Mutating a nanobody against an IS402-like domain protein

The target was an insertion element IS402-like domain-containing protein from Bacilli, with this sequence: MNYPSNPSRHQFELIRPDLEAARQSTRPRKYDLYDLFCAVAYVLKTGCQWRQLPADFPNWQSVYYYYRVWSEEQIIDEPSILDKCLKKLSLPYGKNNHARLKHLS

The binder was a nanobody (VHH) that started from this sequence: EVQLVESGGGLVQPGGSLTLSCAASGFTLDGFIMAWYRQAPGKKRELVAYIFDDGDPLYMKSVKGRFTISRDNAKNSVYLQMNSLRAEDTAVYYCAADNPDTGQLYWGQGTLVTVSS

In silico complex, binder last:
């Protein structure tokens, strides 16, 4: 997939270890972690509904699970793993929608 | 009135089993991701397991192979079978219903599970 919301694969390698470490599900992972992150980035940039993800992304339920895991705060008053990763990549376009999605429907 | 009501909690010895139930009223489970969370004293609430609308489950590593989540949309209910219980599983267990596209998020009141000799 080649959407404007995608980080480059080189950029993604900067955050892959943090995203891998956050995974708590039983497994096996069906989807490339890059594709999952690209889907999250797409929703954050566009504000689309999770069920409206384009069909060439991983299924929306898997994407939403990873969004929840990555966006949950592990320590009170500290940024989530997702917040830290977006900062490392200097991707400002997702912050407004991420904040909106966390606090509103 | 929307409600999620958990039941089946209690005191059990290590290695024992319990089945938790969660009955929904005031809405139907269709379209909802159903989940079990737990909160041990002094800790934040943590996810235990998800079950998607299509019945596909996901488990946290701490419960893999010991817990089984299931849903029965016809009975408007979700279940958590807990086997090989350990003291670390002691917590209040909460049922949750999440529809991320509508923003509906409902919580039950919790049922206490105590694993102790």
């Amino acid at each position: 997939m080649n959407y404007p919301s995608n980080p480059s694969r080189h950029q993604f390698e900067l955050i892959r270890p943090d995203l891998e470490a956050a995974r708590q599900s039983t497994r096996p992972r069906k989807y490339d972690l890059y594709d999952l992150f690209c889907a999250v980035a797409y929703v954050l940039k566009t504000g689309c509904q999770w069920r409206q993800l384009p069909a060439d992304f991983p299924n929306w339920q898997s994407v939403y699970y990873y969004y929840r895991v990555w966006s949950e705060e592990q320590i009170i008053d500290e940024p989530s793993i997702l917040d830290k990763c977006l900062k490392k990549l200097s991707l400002p376009y997702g912050k407004n929608n991420h904040a909106r999605l966390k606090h509103l429907s | 009135e929307v409600q999620l009501v958990e039941s089946g909690g209690g005191l059990v010895q290590p290695g024992g089993s319990l089945t938790l139930s969660c009955a929904a009223s005031g809405f139907t489970l269709d379209g909802f991701i159903m989940a079990w969370y737990r909160q041990a004293p002094g800790k934040k609430r943590e996810l235990v397991a998800y079950i998607f609308d299509d019945g596909d489950p996901l488990y946290m590593k701490s419960v893999k192979g010991r817990f089984t989540i299931s849903r029965d949309n016809a009975k408007n209910s979700v279940y958590l079978q807990m086997n090989s219980l350990r003291a670390e599983d002691t917590a209040v267990y909460y049922c949750a219903a999440d529809n991320p596209d509508t923003g509906q998020l409902y919580w039950g009141q919790g049922t206490l599970v105590t694993v102790s000799s």

The site centred on a helical stretch of the target carrying W60, Q61, S62, Y64, Y65, Y67 and R68. Loops added Q49, W50 and R51, along with E72, E73 and I75, so the surface mixed aromatic rings with polar and charged groups. Residues are numbered sequentially along each chain, not by an antibody scheme.

All structures and outcomes came from comparing computer predictions, and none was measured. Each trial mutated the best binder so far, called the reference, and was judged against it. The first reference was the starting design, which could not be placed on the target with confidence.

Trial 1. Y50F, in CDR2, ranked about level with the reference and was not kept. The mutation removed a hydroxyl group while preserving the aromatic ring. Neither version had a reliable pose, so the hydroxyl's role could not be read from contacts.

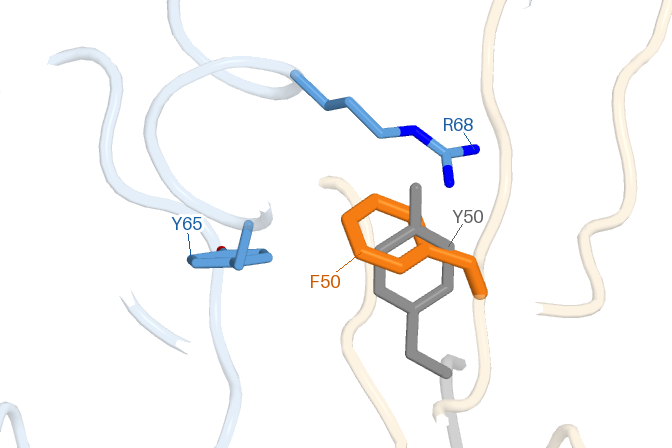
Y50F is shown near target Y65 and R68, with the old side chain in gray, the new one in orange and the target's residues in blue. Throughout, dashed lines are the polar contacts of just the one model drawn; the text counts only contacts that most of the models share.

Trial 2. N99W, in CDR3, left the ranking essentially unchanged. A large indole offered more surface for burial than the small amide had, but the binder's placement remained uncertain, and N99 stayed.

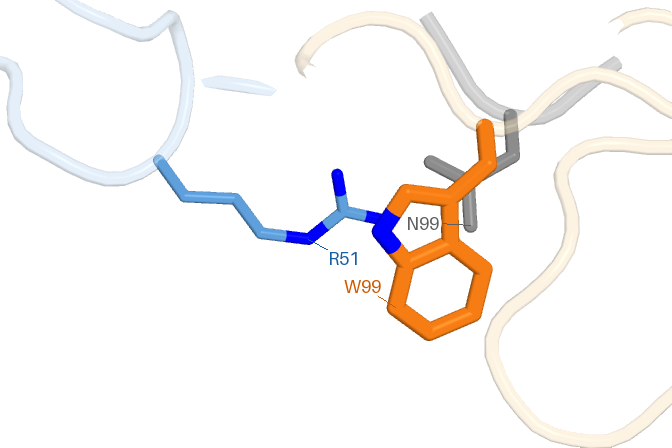
N99W is shown with target R51.

Trial 3. D101Y, also in CDR3, ranked lower and was dropped. It exchanged a short, negatively charged side chain for a bulky neutral ring. With no dependable pose before or after, no particular contact could account for the decline.

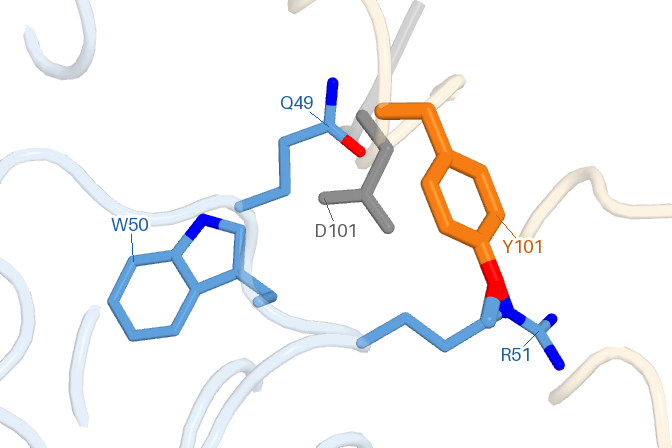
D101Y is shown with target Q49, W50 and R51.

Trial 4. Y59N in CDR2 and D101T in CDR3 were together predicted to weaken binding. The pair replaced an aromatic ring and an acid with small, neutral polar groups. The pose was still unresolved, and the loss could not be assigned to either mutation.

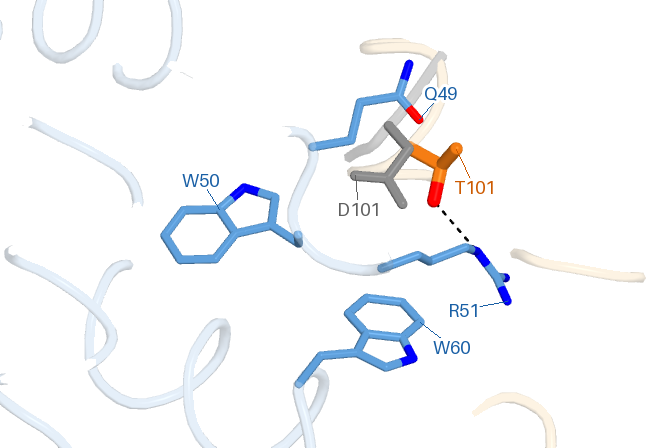
D101T is shown with target Q49, W50, R51 and W60.

Trial 5. G31K in CDR1, combined with D101R in CDR3, ranked below the reference. Both mutations made the binder more positive, which may have suited a site bearing target R51 and R68 poorly, although no trustworthy pose supported that inference. The starting design remained the reference.

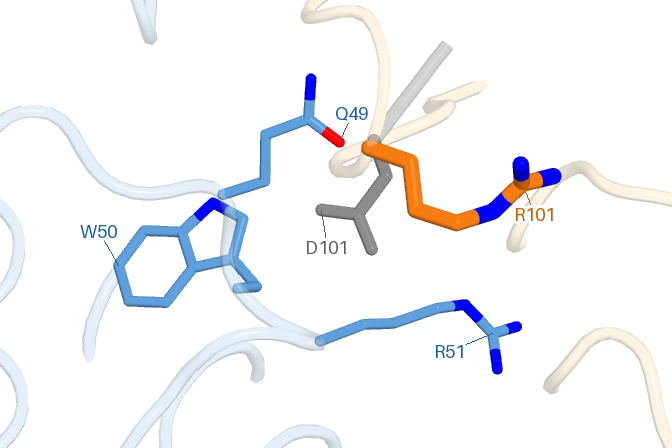
D101R is shown with target Q49, W50 and R51.

Trial 6. D56N, in CDR2, was predicted to strengthen binding and gave a new reference. The binder now took a credible pose, in which its N56 formed a hydrogen bond with target Q61. Asparagine is about the size of aspartate, but it is neutral and can donate hydrogen bonds as well as accept them. That probably made it an easier partner for the glutamine and less costly to withdraw from water.

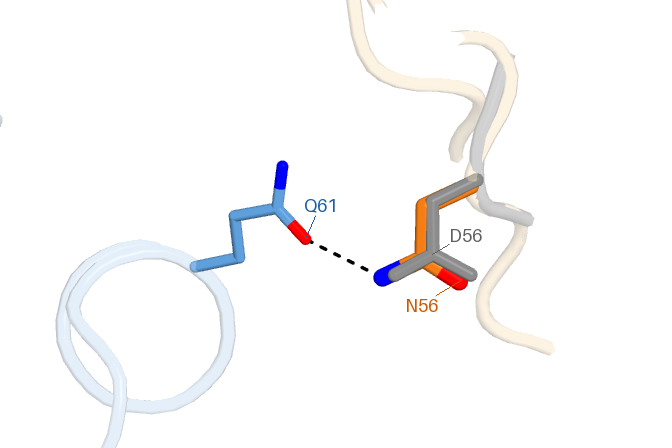
D56N is shown with target Q61, the old binder laid onto the new pose.

Trial 7. The CDR3 pair D98S and L105I ranked lower and was set aside. Binder D98 had rested against target Y64, hydrogen-bonded to it and formed a salt bridge with target R68, whereas serine only grazed Y64. Binder L105 had made marginal contact with R68, while I105 made a backbone hydrogen bond to target S105. The pose shifted, bringing binder P100 and D101 to target W50 and Q49, respectively, but breaking the hydrogen bonds from binder Y37 and Y50 to target R68. A looser hold on that arginine was a plausible cause, though the mutations were not tested separately.

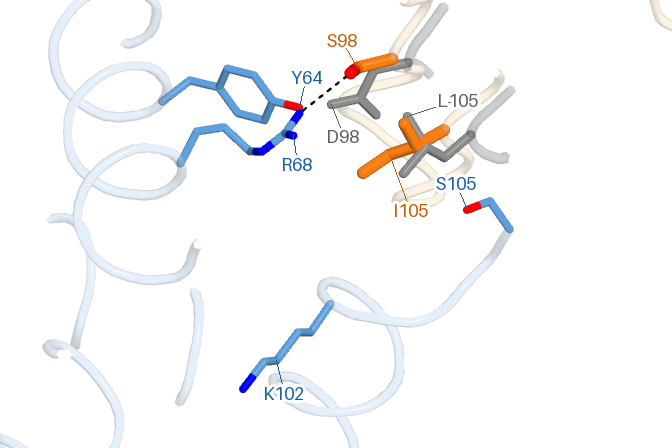
D98S and L105I are shown with target Y64, R68, K102 and S105.

Trial 8. With F52L in CDR2, the design ranked far lower. Binder F52 had lain against target W60 and Q61, and the leucine variant could no longer be placed reliably. Leucine is also hydrophobic, so the broad, flat face of the ring seemed to be what mattered beside the target's tryptophan.

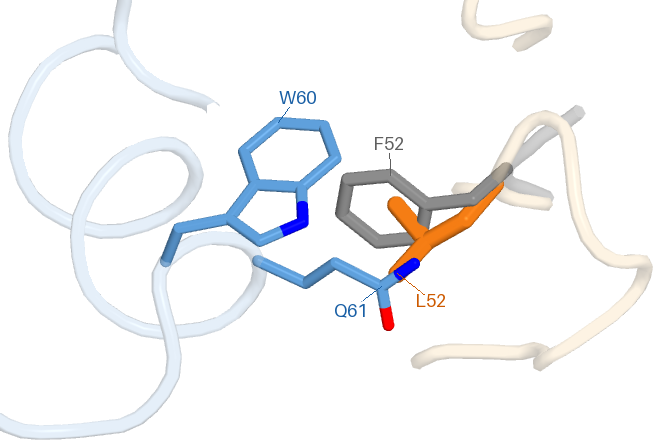
F52L is shown with target W60 and Q61, the variant laid onto the earlier design's pose.

Trial 9. D101Y, now made on the reference carrying N56, was predicted to weaken binding greatly. In this reference, binder D101 formed a salt bridge with target R51. Tyrosine could not supply the negative charge, and the variant had no settled pose.

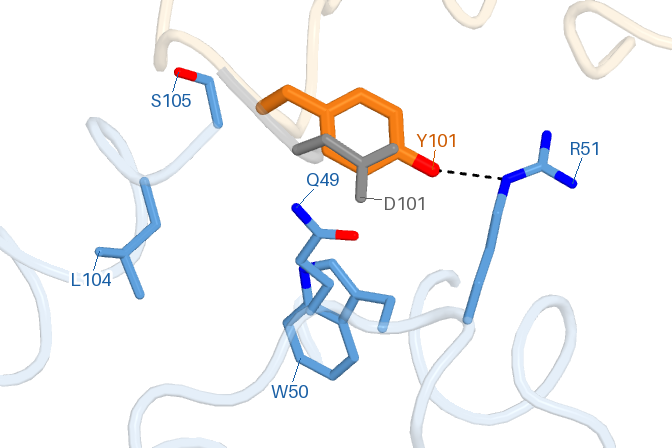
D101Y is shown with target Q49, W50, R51, L104 and S105.

Trial 10. D101L also ranked far below the reference. The salt bridge to target R51 was again removed, and the pose again became uncertain. Because leucine is much closer to aspartate in size than tyrosine is, lost charge explained the two results better than added bulk did. The binder kept D101.

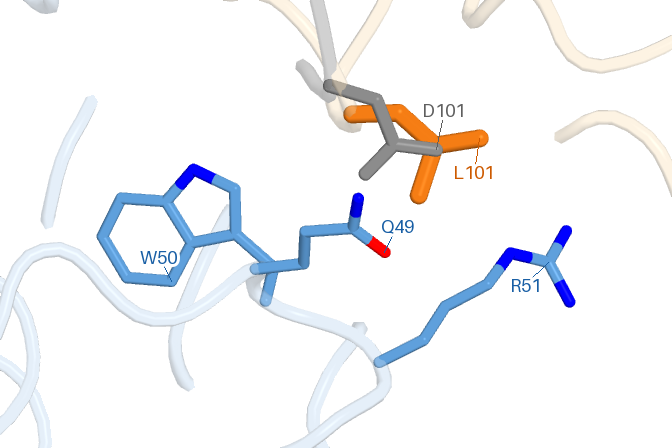
D101L is shown with target Q49, W50 and R51.

Trial 11. L58F, in CDR2, ranked higher and joined D56N in the reference. Leucine had contacted target Y65, and phenylalanine kept that contact while extending over target Q61 and S62. The larger, flatter side chain apparently covered neighbouring turns of the helix more fully.

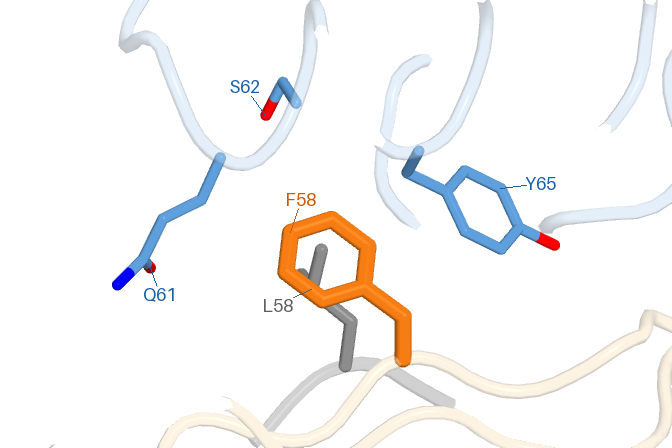
L58F is shown with target Q61, S62 and Y65.

Trial 12. D98W, in CDR3, sharply weakened predicted binding and was rejected. The aspartate had sat against target Y64 and hydrogen-bonded to it, but with tryptophan no clear pose emerged. The indole was probably too large and could not accept a hydrogen bond as the carboxylate did. Alongside the serine variant of trial 7, this suggested a need for aspartate's chemistry as well as its compactness.

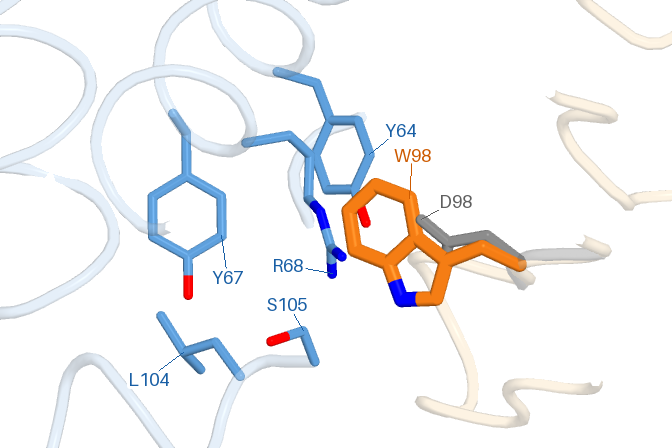
D98W is shown with target Y64, Y67, R68, L104 and S105, the variant laid onto the earlier design's pose.

Trial 13. T28S, in CDR1, made no appreciable difference to the ranking, and the reference stood. Neither threonine nor serine touched the target consistently, so removing a methyl group here had little to disturb.

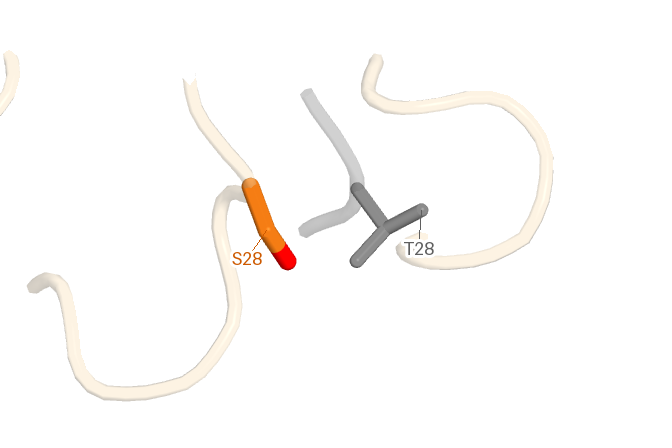
T28S is shown with no target residue close enough to be drawn.

Trial 14. Y50L in CDR2 and P100Y in CDR3 together ranked on a par with the reference and were not carried forward. Binder Y50 had contacted target Y64, Y65 and R68, with a hydrogen bond to R68, while leucine retained only Y65. Binder P100 had touched target Y64, and tyrosine reached R51 and W60 as well. Binder M60 also gained contact with target R23. Gains and losses may have cancelled, but neither mutation was tried alone.

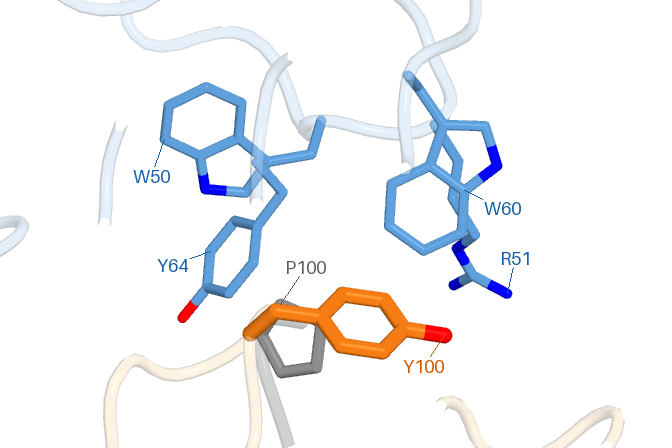
P100Y is shown with target W50, R51, W60 and Y64.

Trial 15. F58Y in CDR2, paired with D101E in CDR3, was predicted to weaken binding, so neither was kept. Binder Y58 preserved the ring's contacts and added hydrogen bonding to target S62, including its backbone. Binder E101 kept the salt bridge with target R51, lay along Q49, W50 and R51, and hydrogen-bonded to the backbone of W50 and R51. Elsewhere, binder L47 lost contact with target Y65. These changes did not readily explain the decline, a reminder that extra hydrogen bonds need not yield a better design.

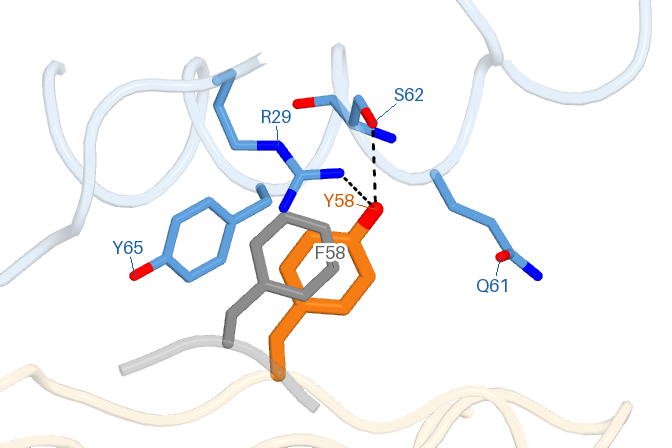
F58Y is shown with target R29, Q61, S62 and Y65.

Trial 16. F58G ranked far lower than the reference. Glycine removed the side chain that had covered target Q61, S62 and Y65, and the binder lost its defined placement. The missing surface was the likely cause, perhaps compounded by a more flexible CDR2 backbone.

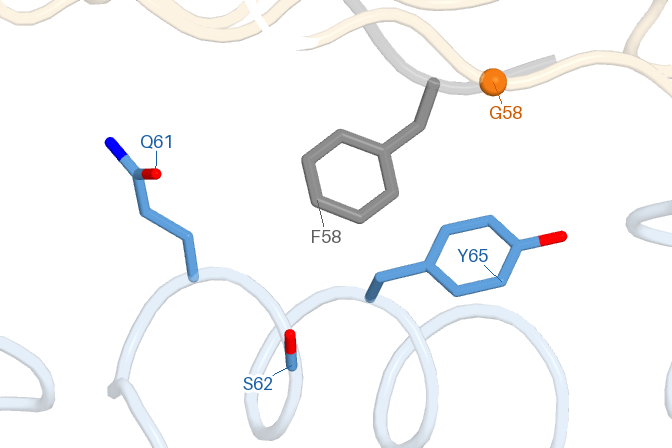
F58G is shown with target Q61, S62 and Y65.

Trial 17. D54S and F58I, both in CDR2, brought a large fall in predicted binding and were discarded. Binder D54 had hydrogen-bonded to target Q61, which binder F58 also covered along with S62 and Y65. The variant had no convincing pose. Serine may have been too short, and branched isoleucine a poor substitute for a flat ring, but their shares could not be separated.

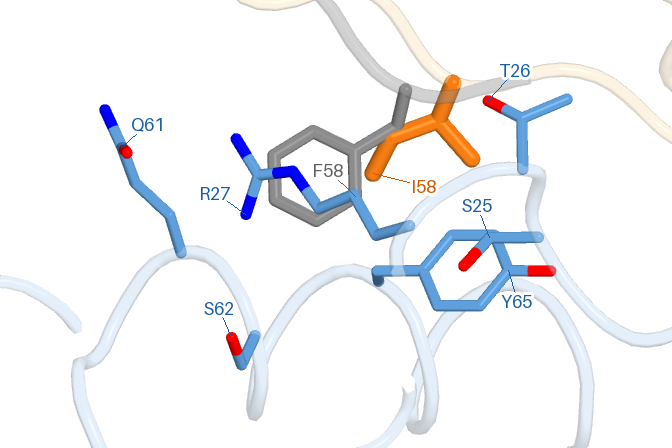
F58I is shown with target S25, T26, R27, Q61, S62 and Y65.

Trial 18. I33P, in CDR1, ranked higher and entered the reference. Isoleucine had leaned on target Y64, whereas proline made no lasting contact with the target. The gains appeared in the binder's CDR3, where P100 and G103 made backbone hydrogen bonds to target W50 and R68, respectively, and L105 settled against R68. Meanwhile, binder Y50 let go of target R68, and binder D101 lost its salt bridge with target R51. Proline restricts the backbone, so it may have acted indirectly by changing how the loops sat. The salt bridge was evidently dispensable in this arrangement, although the aspartate itself remained.

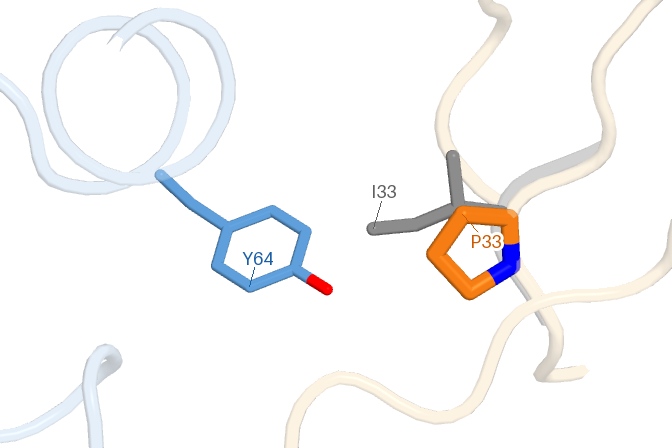
I33P is shown with target Y64.

Trial 19. P57T in CDR2 and G103T in CDR3 were jointly predicted to strengthen binding, and both were kept. Binder P57 had made a backbone hydrogen bond to target R27, while T57 had no persistent partner. Binder T103 preserved the backbone hydrogen bond to target R68 and added contact with target Y67, offering surface that glycine lacked. Binder K44 formed a salt bridge with target E72 as binder Y37 lost its contacts there. In addition, binder P100 reached target W60, and the salt bridge from binder D101 to target R51 returned. The benefit could be credited only to the pair.

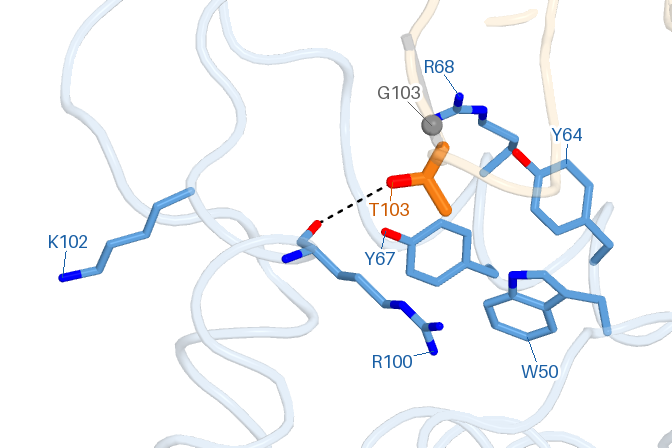
G103T is shown with target W50, Y64, Y67, R68, R100 and K102.

The best design overall came from trial 19 and carried I33P, D56N, P57T, L58F and G103T. It ranked far higher than the start, although its predicted interface was only moderately confident.

Its sequence was: EVQLVESGGGLVQPGGSLTLSCAASGFTLDGFPMAWYRQAPGKKRELVAYIFDDGNTFYMKSVKGRFTISRDNAKNSVYLQMNSLRAEDTAVYYCAADNPDTTQLYWGQGTLVTVSS

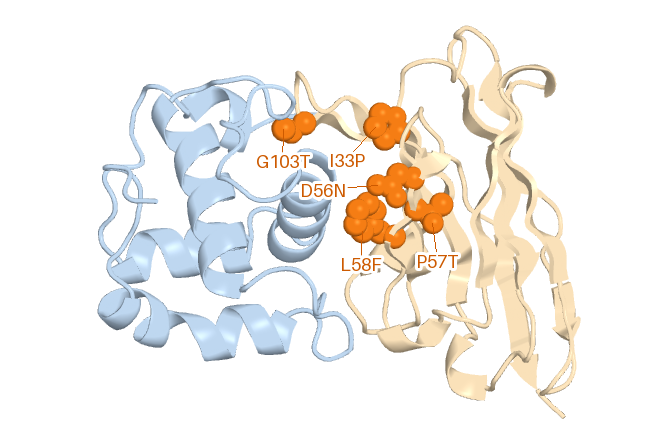
The whole final complex is shown with the target in pale blue, the binder in pale orange and the side chains that differ from the start as orange spheres.

Against this target, the predictions favored a binder that covered the helical site with aromatic side chains from CDR2. Binder F52 lay on target W60, Q61 and Y64, and binder F58 on target Q61, S62 and Y65, supported by binder Y50 against the two tyrosines. Short polar side chains at binder positions 54 and 56 hydrogen-bonded to target Q61, with the neutral amide preferred to the acid at 56.

In CDR3, the favored designs kept aspartate at 98, facing target Y64 and R68, and at 101, facing target R51. Binder P100, T103 and L105 extended the interface over target W50, Y67 and E73, while framework residues K44, R45, L47 and W107 met target E72, I75, Y65 and E73, respectively. Proline at binder position 33 was favored without steady contact of its own, and the threonines at 57 and 103 were favored together.

The predictions argued against replacing the binder's rings at 52 or 58 with smaller, nonaromatic residues, putting tryptophan at 98, or removing the acid at 101. Overall, they favored flat rings against the target's helix, compact hydrogen-bonding groups beside its Q61, and short acids opposite its R51 and R68.